# Designing a minibinder against a site-specific RNA endonuclease

The site on this site-specific RNA endonuclease poses a mixed chemical problem. Its strands expose nonpolar side chains alongside a glutamate, and arginines surround them. Any partner that covers the nonpolar surface also has to accommodate charged groups, which are costly to take out of water. Every structure here, and every gain, loss or lack of change, is a computational estimate rather than a measurement.

Target sequence: METINVHVRRSKLRRFFETEMRKTNAQIKEKCLNDGYGEYIFIRFSPHMIDRLTDRHIDEHKTMELFNKIETRLPEIFDFLKMEDRPNRLEITDGNMWIGMTVDLIEEGKPYHGLCCRMIIENPKRLAGKMSAVVLKVDQ

Starting minibinder, 66 residues: QSFDDPEKAFKVFAKLFKDENPGISDEEAVQRAKDYAKERGLDIEDAIAYFDFMYYAKYGVEPFDQ

Computed backbone of the complex, before any changes:
Amino acid sequence: METINVHVRRSKLRRFFETEMRKTNAQIKEKCLNDGYGEYIFIRFSPHMIDRLTDRHIDEHKTMELFNKIETRLPEIFDFLKMEDRPNRLEITDGNMWIGMTVDLIEEGKPYHGLCCRMIIENPKRLAGKMSAVVLKVDQ
Amino acid sequence: QSFDDPEKAFKVFAKLFKDENPGISDEEAVQRAKDYAKERGLDIEDAIAYFDFMYYAKYGVEPFDQ
């Protein structure tokens, strides 16, 4: 009954996302390079994301389905990364799930842009905020 | 800590609204944060998650546990 606690669930979710995000990042990298960008995107996640899934009982598989659709919007993501006066927030949504990412500081000599997922919300009634962010909608 | 007390959390997040409108009072900034979340269909927990993300993105530091 109460032999599984929140720490065990958080550890299981962390391992799940570490494994699955490695696969997603490999797919994104391949597509970035195949599409001729000469650089790629690398997604990581914060402990806040894991806490969010744990506390709100958000389905980790549905979450990864949304991450796996990021590669469908690479032109828009690179446009965002190259914006003059770029906001530091990028959101991806399918209308029900919302992931929010900040842009890591660019390190010279690195052929990639780091995006750290710090927000996840499952809310089909959520409206995009008006404060500075780029919001990209993906198909279900 | 602050996630356990929504009123304290919204006082921290009010900075986002105060910085966009420096002439408003702290109390008005808190009310604007609450109104913003309500207009967006966010319950309290979603609002805290969203504002935590906005805060970090804007200020480069965590809003809590500093």
């Amino acid at each position: 009954m109460e032999t599984i606690n929140v720490h065990v669930r958080r550890s299981k979710l962390r391992r799940f996302f570490e494994t699955e995000m490695r696969k997603t990042n490999a797919q994104i990298k391949e597509k970035c390079l195949n599409d001729g960008y000469g650089e790629y995107i690398f997604i990581r996640f914060s402990p806040h994301m894991i806490d969010r899934l744990t506390d709100r009982h958000i389905d980790e598989h549905k979450t990864m389905e949304l991450f796996n659709k990021i590669e469908t919007r690479l032109p828009e993501i690179f446009d965002f990364l190259k914006m003059e006066d770029r906001p530091n927030r990028l959101e991806i949504t399918d209308g029900n799930m919302w992931i929010g990412m900040t842009v890591d500081l660019i390190e010279e000599g690195k052929p990639y842009h780091g995006l750290c997922c710090r927000m996840i919300i499952e809310n089909p009634k959520r409206l995009a905020g008006k404060m500075s962010a780029v919001v990209l909608k993906v198909d279900q | 800590q602050s996630f356990d007390d929504p009123e304290k959390a919204f006082k921290v997040f009010a900075k986002l609204f105060k910085d966009e409108n420096p002439g408003i009072s702290d109390e008005e900034a808190v009310q604007r944060a609450k109104d913003y979340a309500k207009e967006r269909g966010l319950d309290i927990e979603d609002a805290i998650a969203y504002f935590d993300f906005m805060y970090y993105a804007k200020y480069g530091v965590e809003p809590f546990d500093q």

The binder meets the target mainly through helix 3, with further contacts from helix 2 and nearby loops. Each design is made from, and compared with, the working design, which is the highest-ranked sequence so far.

## The two ends of helix 3

Y56Q ranks about level with the starting design. Binder Y56, late in helix 3, lies against target T102 and R118. Glutamine gives up T102 but stays against R118 and hydrogen-bonds to it. Meanwhile binder E62 moves its salt bridge from target R118 to target R52, and binder R40 and A49 lose some packing. The gains and losses may cancel, and Y56 stays.

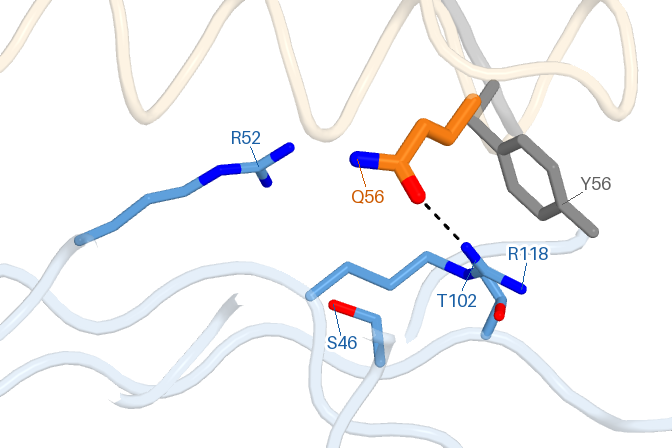
Y56Q beside target R52, T102 and R118, with the old side chain in gray, the new one in orange and target residues in blue. Throughout, dashed lines are the polar contacts of just the one model drawn; a bond that most other predictions lack is treated as absent in the text.

D46Y is predicted to destabilize the complex severely. Near the start of helix 3, binder D46 forms a salt bridge with target R56, rests on target I121 and hydrogen-bonds to target N123. Tyrosine removes the charge and adds bulk, either of which could matter. The variant cannot be placed reliably on the target, so its contacts are unknown.

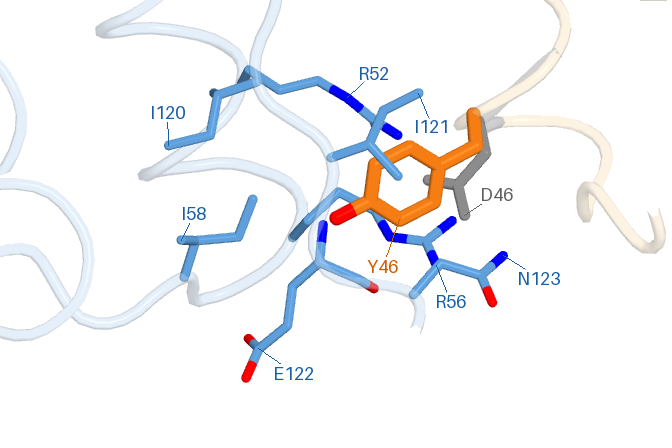
D46Y laid onto the working design's pose, near target R52, R56, I121 and N123.

Combining E45D with Y56Q leaves the ranking essentially unchanged. Binder E45, early in helix 3, lies along target R56 and pairs with its charge, whereas the shorter aspartate hardly reaches it. The other contact changes repeat those of Y56Q alone, so the E45 salt bridge appears dispensable. Neither substitution is kept.

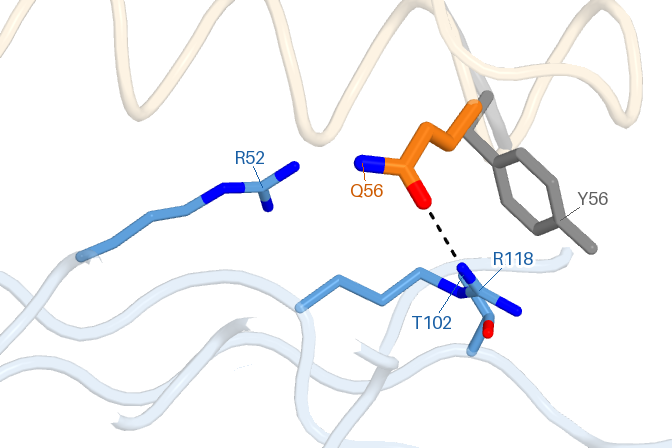
Y56Q in the design that also carries E45D, with target R52, T102 and R118.

With D46T, the design ranks far lower. Threonine is close to aspartate in size and can hydrogen-bond, but it cannot replace the salt bridge to target R56, and no dependable binding pose emerges. Excess bulk is therefore unlikely to be the whole explanation at this position.

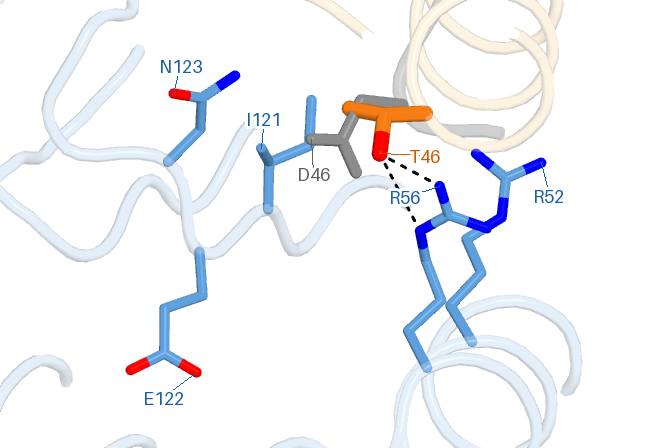
D46T among target R52, R56, I121 and N123.

Together, L16G and A57I are predicted to destabilize the complex greatly. Binder L16, in helix 1, has no consistent target contact. Binder A57, late in helix 3, sits against target R89 and hydrogen-bonds through its backbone to target N88. The variant's placement is uncertain. Glycine might weaken helix 1, or branched isoleucine might crowd the interface, but the two effects cannot be separated.

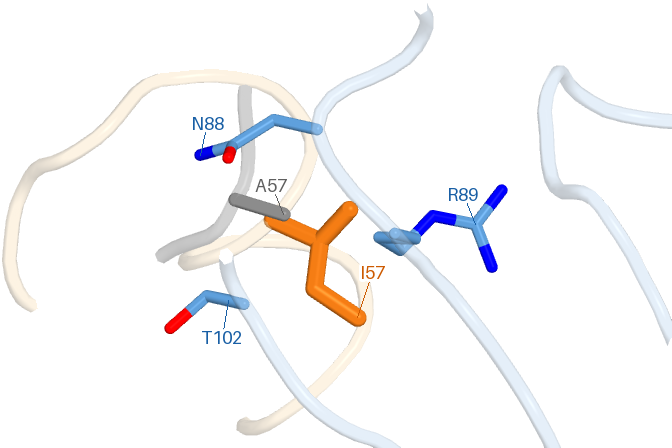
A57I laid onto the working design's pose, with target N88, R89 and T102.

## Helix 3 across the target's strands and helix

F53Y ranks higher and becomes the working design. Binder F53, in the middle of helix 3, covers a strand surface formed by target R89, E91, G100, M101, T102 and M119. Tyrosine keeps this footprint, reaches target R118 and hydrogen-bonds to target E91. A ring with a polar edge plausibly suits a surface that includes a carboxylate.

The surroundings also shift. Binder Y50 gains packing and a hydrogen bond with target E91, and binder Y36 meets target M131. Binder R40 and G41 lose their backbone hydrogen bonds to the target, and binder L42 leaves target R126.

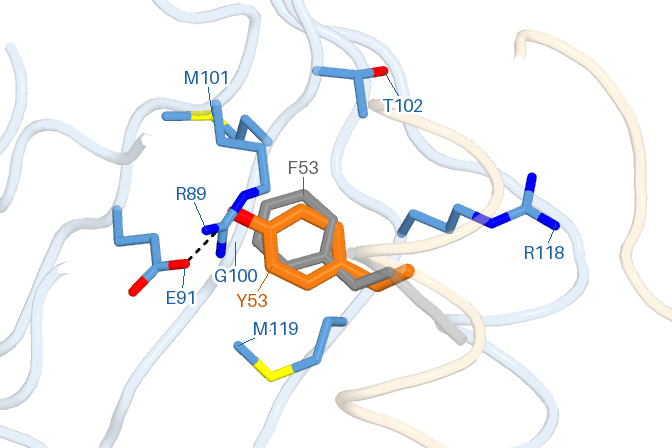
F53Y with target R89, E91, G100, M101, T102, R118 and M119.

D46W ranks far below this new working design. Here binder D46 pairs with both target R52 and R56 while touching target I121. The large, neutral indole can form neither salt bridge, a likely reason that the variant has no well-defined position on the target.

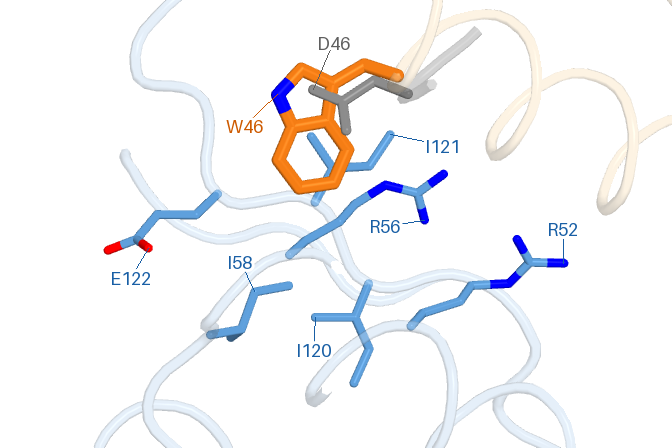
D46W near target R52, R56, I120 and I121.

The pair R40N and A49Y is predicted to destabilize the complex. In helix 2, binder position 40 trades packing against target L127 for a hydrogen bond to the backbone of target G129. In helix 3, A49 touches only target R52, while tyrosine also spreads over target M119, I120 and I121 and hydrogen-bonds to the backbones of target R118 and I120.

Elsewhere, binder Y50 gains contact with target R126, but binder E45 and D46 lose packing on target R56 and I121, respectively. The contacts do not clearly explain the drop or assign it to one substitution. Both are discarded.

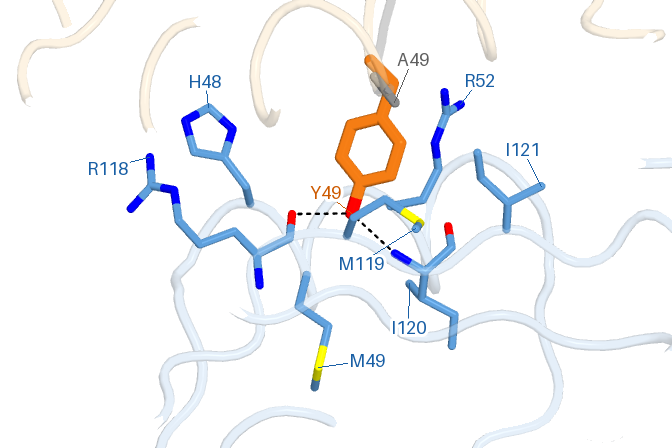
A49Y with target R52, R118, M119, I120 and I121.

A design carrying D52E and Y53E ranks much lower. These helix 3 substitutions lengthen binder D52, which forms a salt bridge with target R118, and replace the ring lying on the strands with an acid. Despite the many target arginines nearby, the more negative binder yields no trustworthy model of the complex.

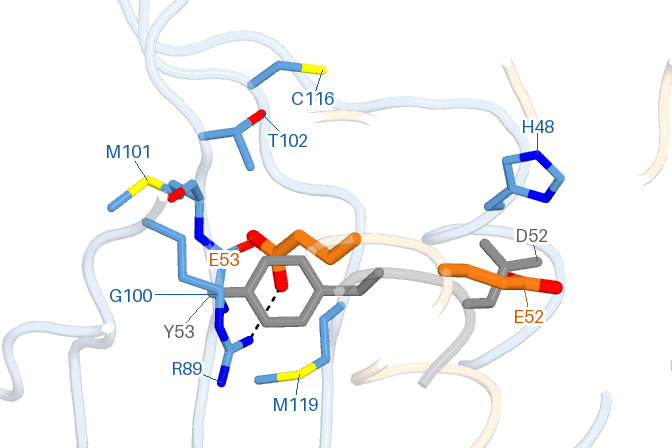
D52E and Y53E with target H48, R89, G100, M101, T102 and M119.

Y53E alone is also predicted to be strongly destabilizing. Its pose is likewise unresolved, so D52E is not needed for the drop. Glutamate probably cannot replace the broad packing of the ring, and it would put a negative charge near target E91, the tyrosine's hydrogen-bond partner.

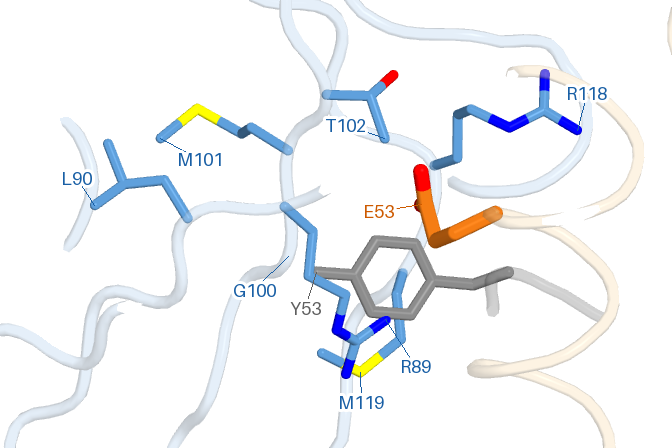
Y53E with target R89, L90, G100, M101, T102, R118 and M119.

D46F sends the design far down the ranking. Phenylalanine might in principle pack against target I121, but it has no charge for target R52 and R56, and no reliable arrangement is found. Like tyrosine, threonine and tryptophan, it lacks the carboxylate, which is the simplest common explanation.

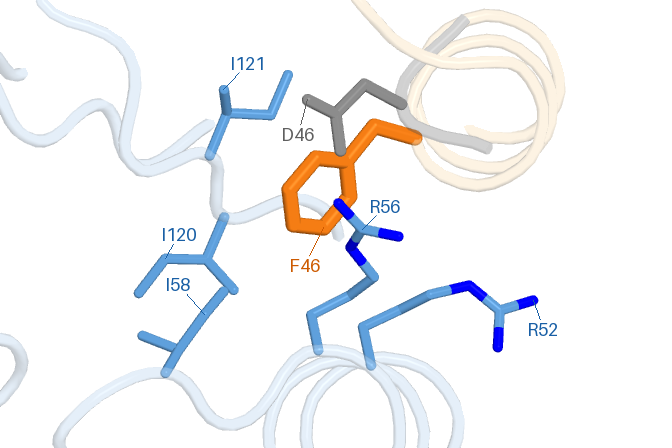
D46F beside target R52, R56, I58, I120 and I121.

## The target's loop and the neighboring strands

Y36F makes no appreciable difference to predicted stability. At this helix 2 position, either ring rests against target M131, suggesting that the hydroxyl contributes little. The working design still carries only F53Y.

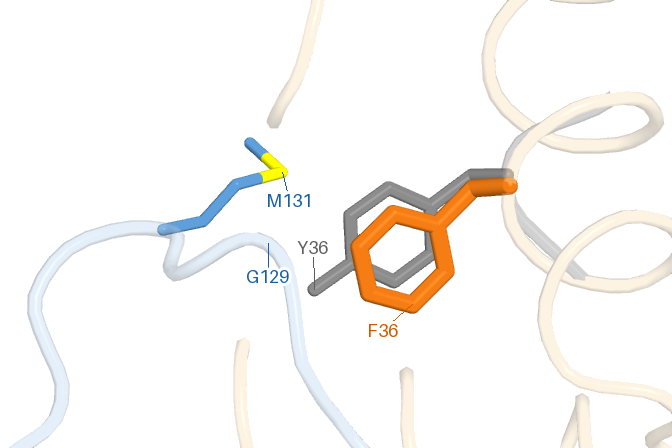
Y36F with target G129 and M131.

Y50Q is predicted to destabilize the complex sharply. Binder Y50, a helical turn from Y53, hydrogen-bonds to target R89 and E91 and lies against target E91, M119 and I121. Glutamine replaces all of this with a hydrogen bond to target R126. Binder G41 and L42 regain contacts with the target's loop, while binder F17 loses target M131. The new contacts apparently cannot make up for the tyrosine's fit on the strands.

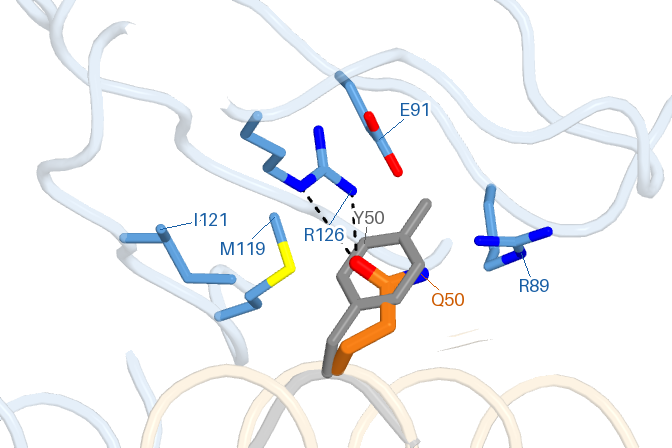
Y50Q among target R89, E91, M119, I121 and R126.

Introduced together, L42E and Y53W are predicted to stabilize the complex, and both enter the working design. In the loop before helix 3, binder L42 touches target L127, whereas glutamate lies against target R126 and forms a salt bridge with it. At binder position 53, tryptophan keeps most of the tyrosine's footprint, extends to target L90 and hydrogen-bonds to target T102 instead of E91.

Binder R40 recovers its backbone hydrogen bond to target L127 and touches target A128, although it now sits near the like charge of target R126. Binder E45 loses its salt bridge, and binder Y50 loses target E91. The gain could come from the new charge pair, the larger ring or both.

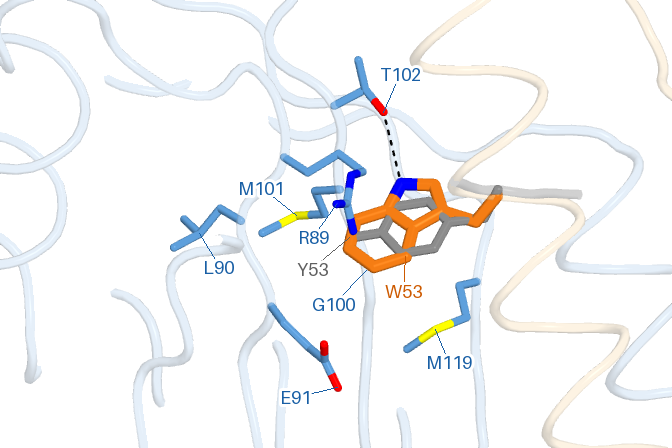
Y53W with target R89, L90, E91, G100, M101, T102 and M119.

R40L with D46Y ranks far lower. Binder R40 runs along target L127, A128 and G129, and binder D46 engages target R56, I121 and N123. Leucine would remove the possible repulsion from target R126, but the variant has no credible pose in which to check this. D46Y was damaging alone in the starting design and may be sufficient here.

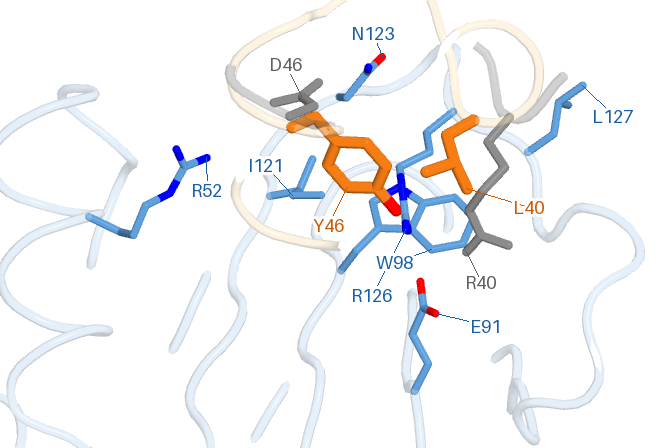
R40L and D46Y laid onto the working design's pose, with target R52, I121, N123, R126 and L127.

## Around the rim and beyond

M54V holds about the same rank as the working design. Methionine and valine both touch target R89 from helix 3, so this contact does not seem to need the longer side chain. Binder R40 loses its packing on target A128 at no evident cost. M54 is retained.

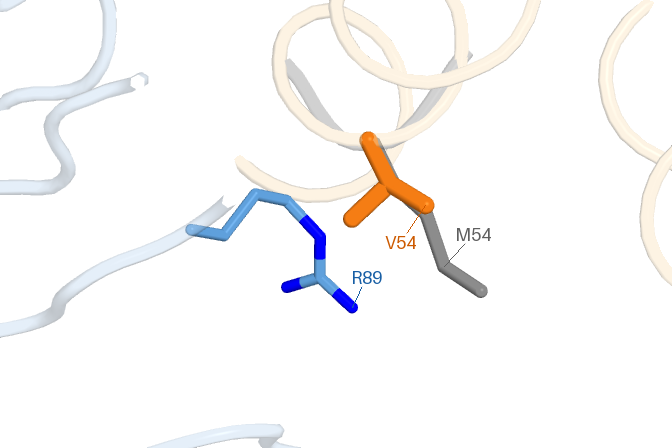
M54V beside target R89.

For R40A with D46A, the prediction is a large destabilization. The alanines remove both the long side chain beside the target's loop and the carboxylate facing target R56, and the binder's position becomes uncertain. Loss of D46 fits the earlier results, although a contribution from R40A cannot be excluded.

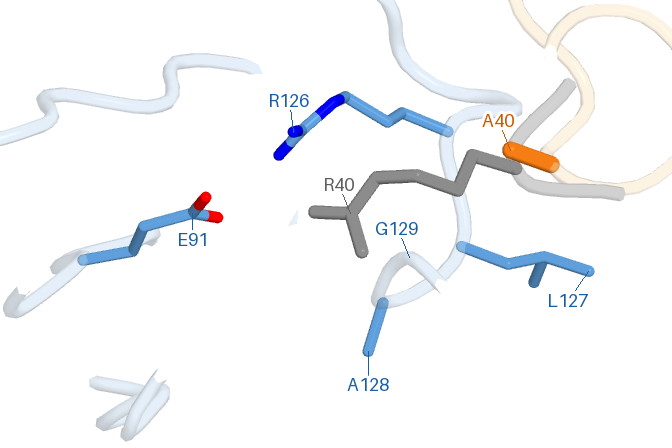
R40A near target R126, L127, A128 and G129.

F3L is neutral in the ranking and is not kept. Neither side chain makes a lasting target contact from the binder's N-terminal loop. Elsewhere, binder R40 exchanges packing on target A128 for a hydrogen bond to target S132.

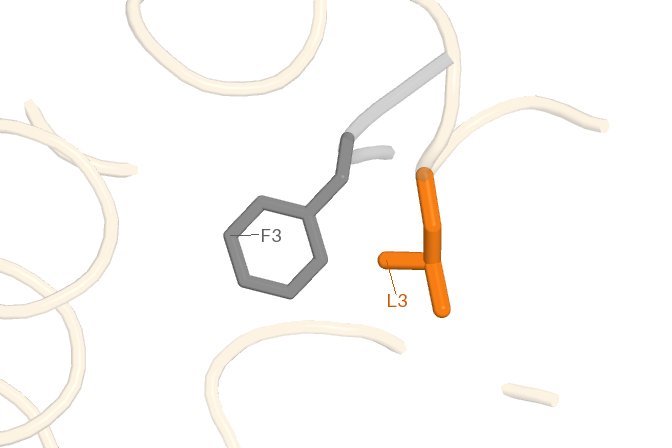
F3L, with no target residue close enough to be drawn.

A57L ranks much lower than the working design. Leucine keeps alanine's contact with target R89 and adds target T102, and binder D52 gains a salt bridge to target R52. Toward the other end of helix 3, however, binder D43 and D46 lose their salt bridges to target R56, and binder A49 leaves target R52. The larger side chain may shift the helix, adding local contact at the expense of distant charge pairs.

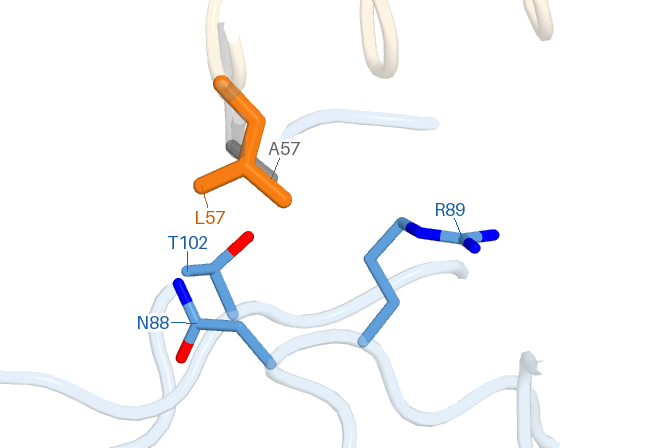
A57L with target N88, R89 and T102.

## The interface as a whole

The best design carries L42E and F53W, the latter reached by way of tyrosine. It ranks far higher than the starting design, and its interface is predicted with confidence.

Final sequence: QSFDDPEKAFKVFAKLFKDENPGISDEEAVQRAKDYAKERGEDIEDAIAYFDWMYYAKYGVEPFDQ

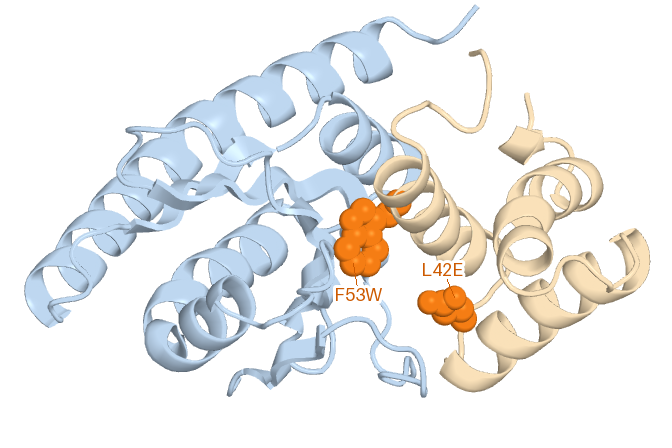
The final complex, with the target in pale blue, the binder in pale orange and the substituted side chains E42 and W53 as orange spheres.

The predictions favor aromatic side chains on the target's strands and acids facing the surrounding arginines. Binder position 53 suits a broad ring that can hydrogen-bond: tyrosine ranks above phenylalanine, and tryptophan ranks higher still when accompanied by E42, which pairs with target R126. Binder position 50 strongly favors tyrosine over glutamine. Position 46 favors aspartate facing target R56, and every design with a neutral replacement there, small or large, ranks far lower. Position 57 appears best kept small, as alanine.

The binder's periphery is more forgiving, with Y36F, M54V, Y56Q, F3L and E45D (alongside Y56Q) all making little difference. The predictions argue against removing the D46 carboxylate, exchanging the rings at 50 or 53 for flexible polar side chains, and adding bulk at 57, even when that bulk brings new contacts.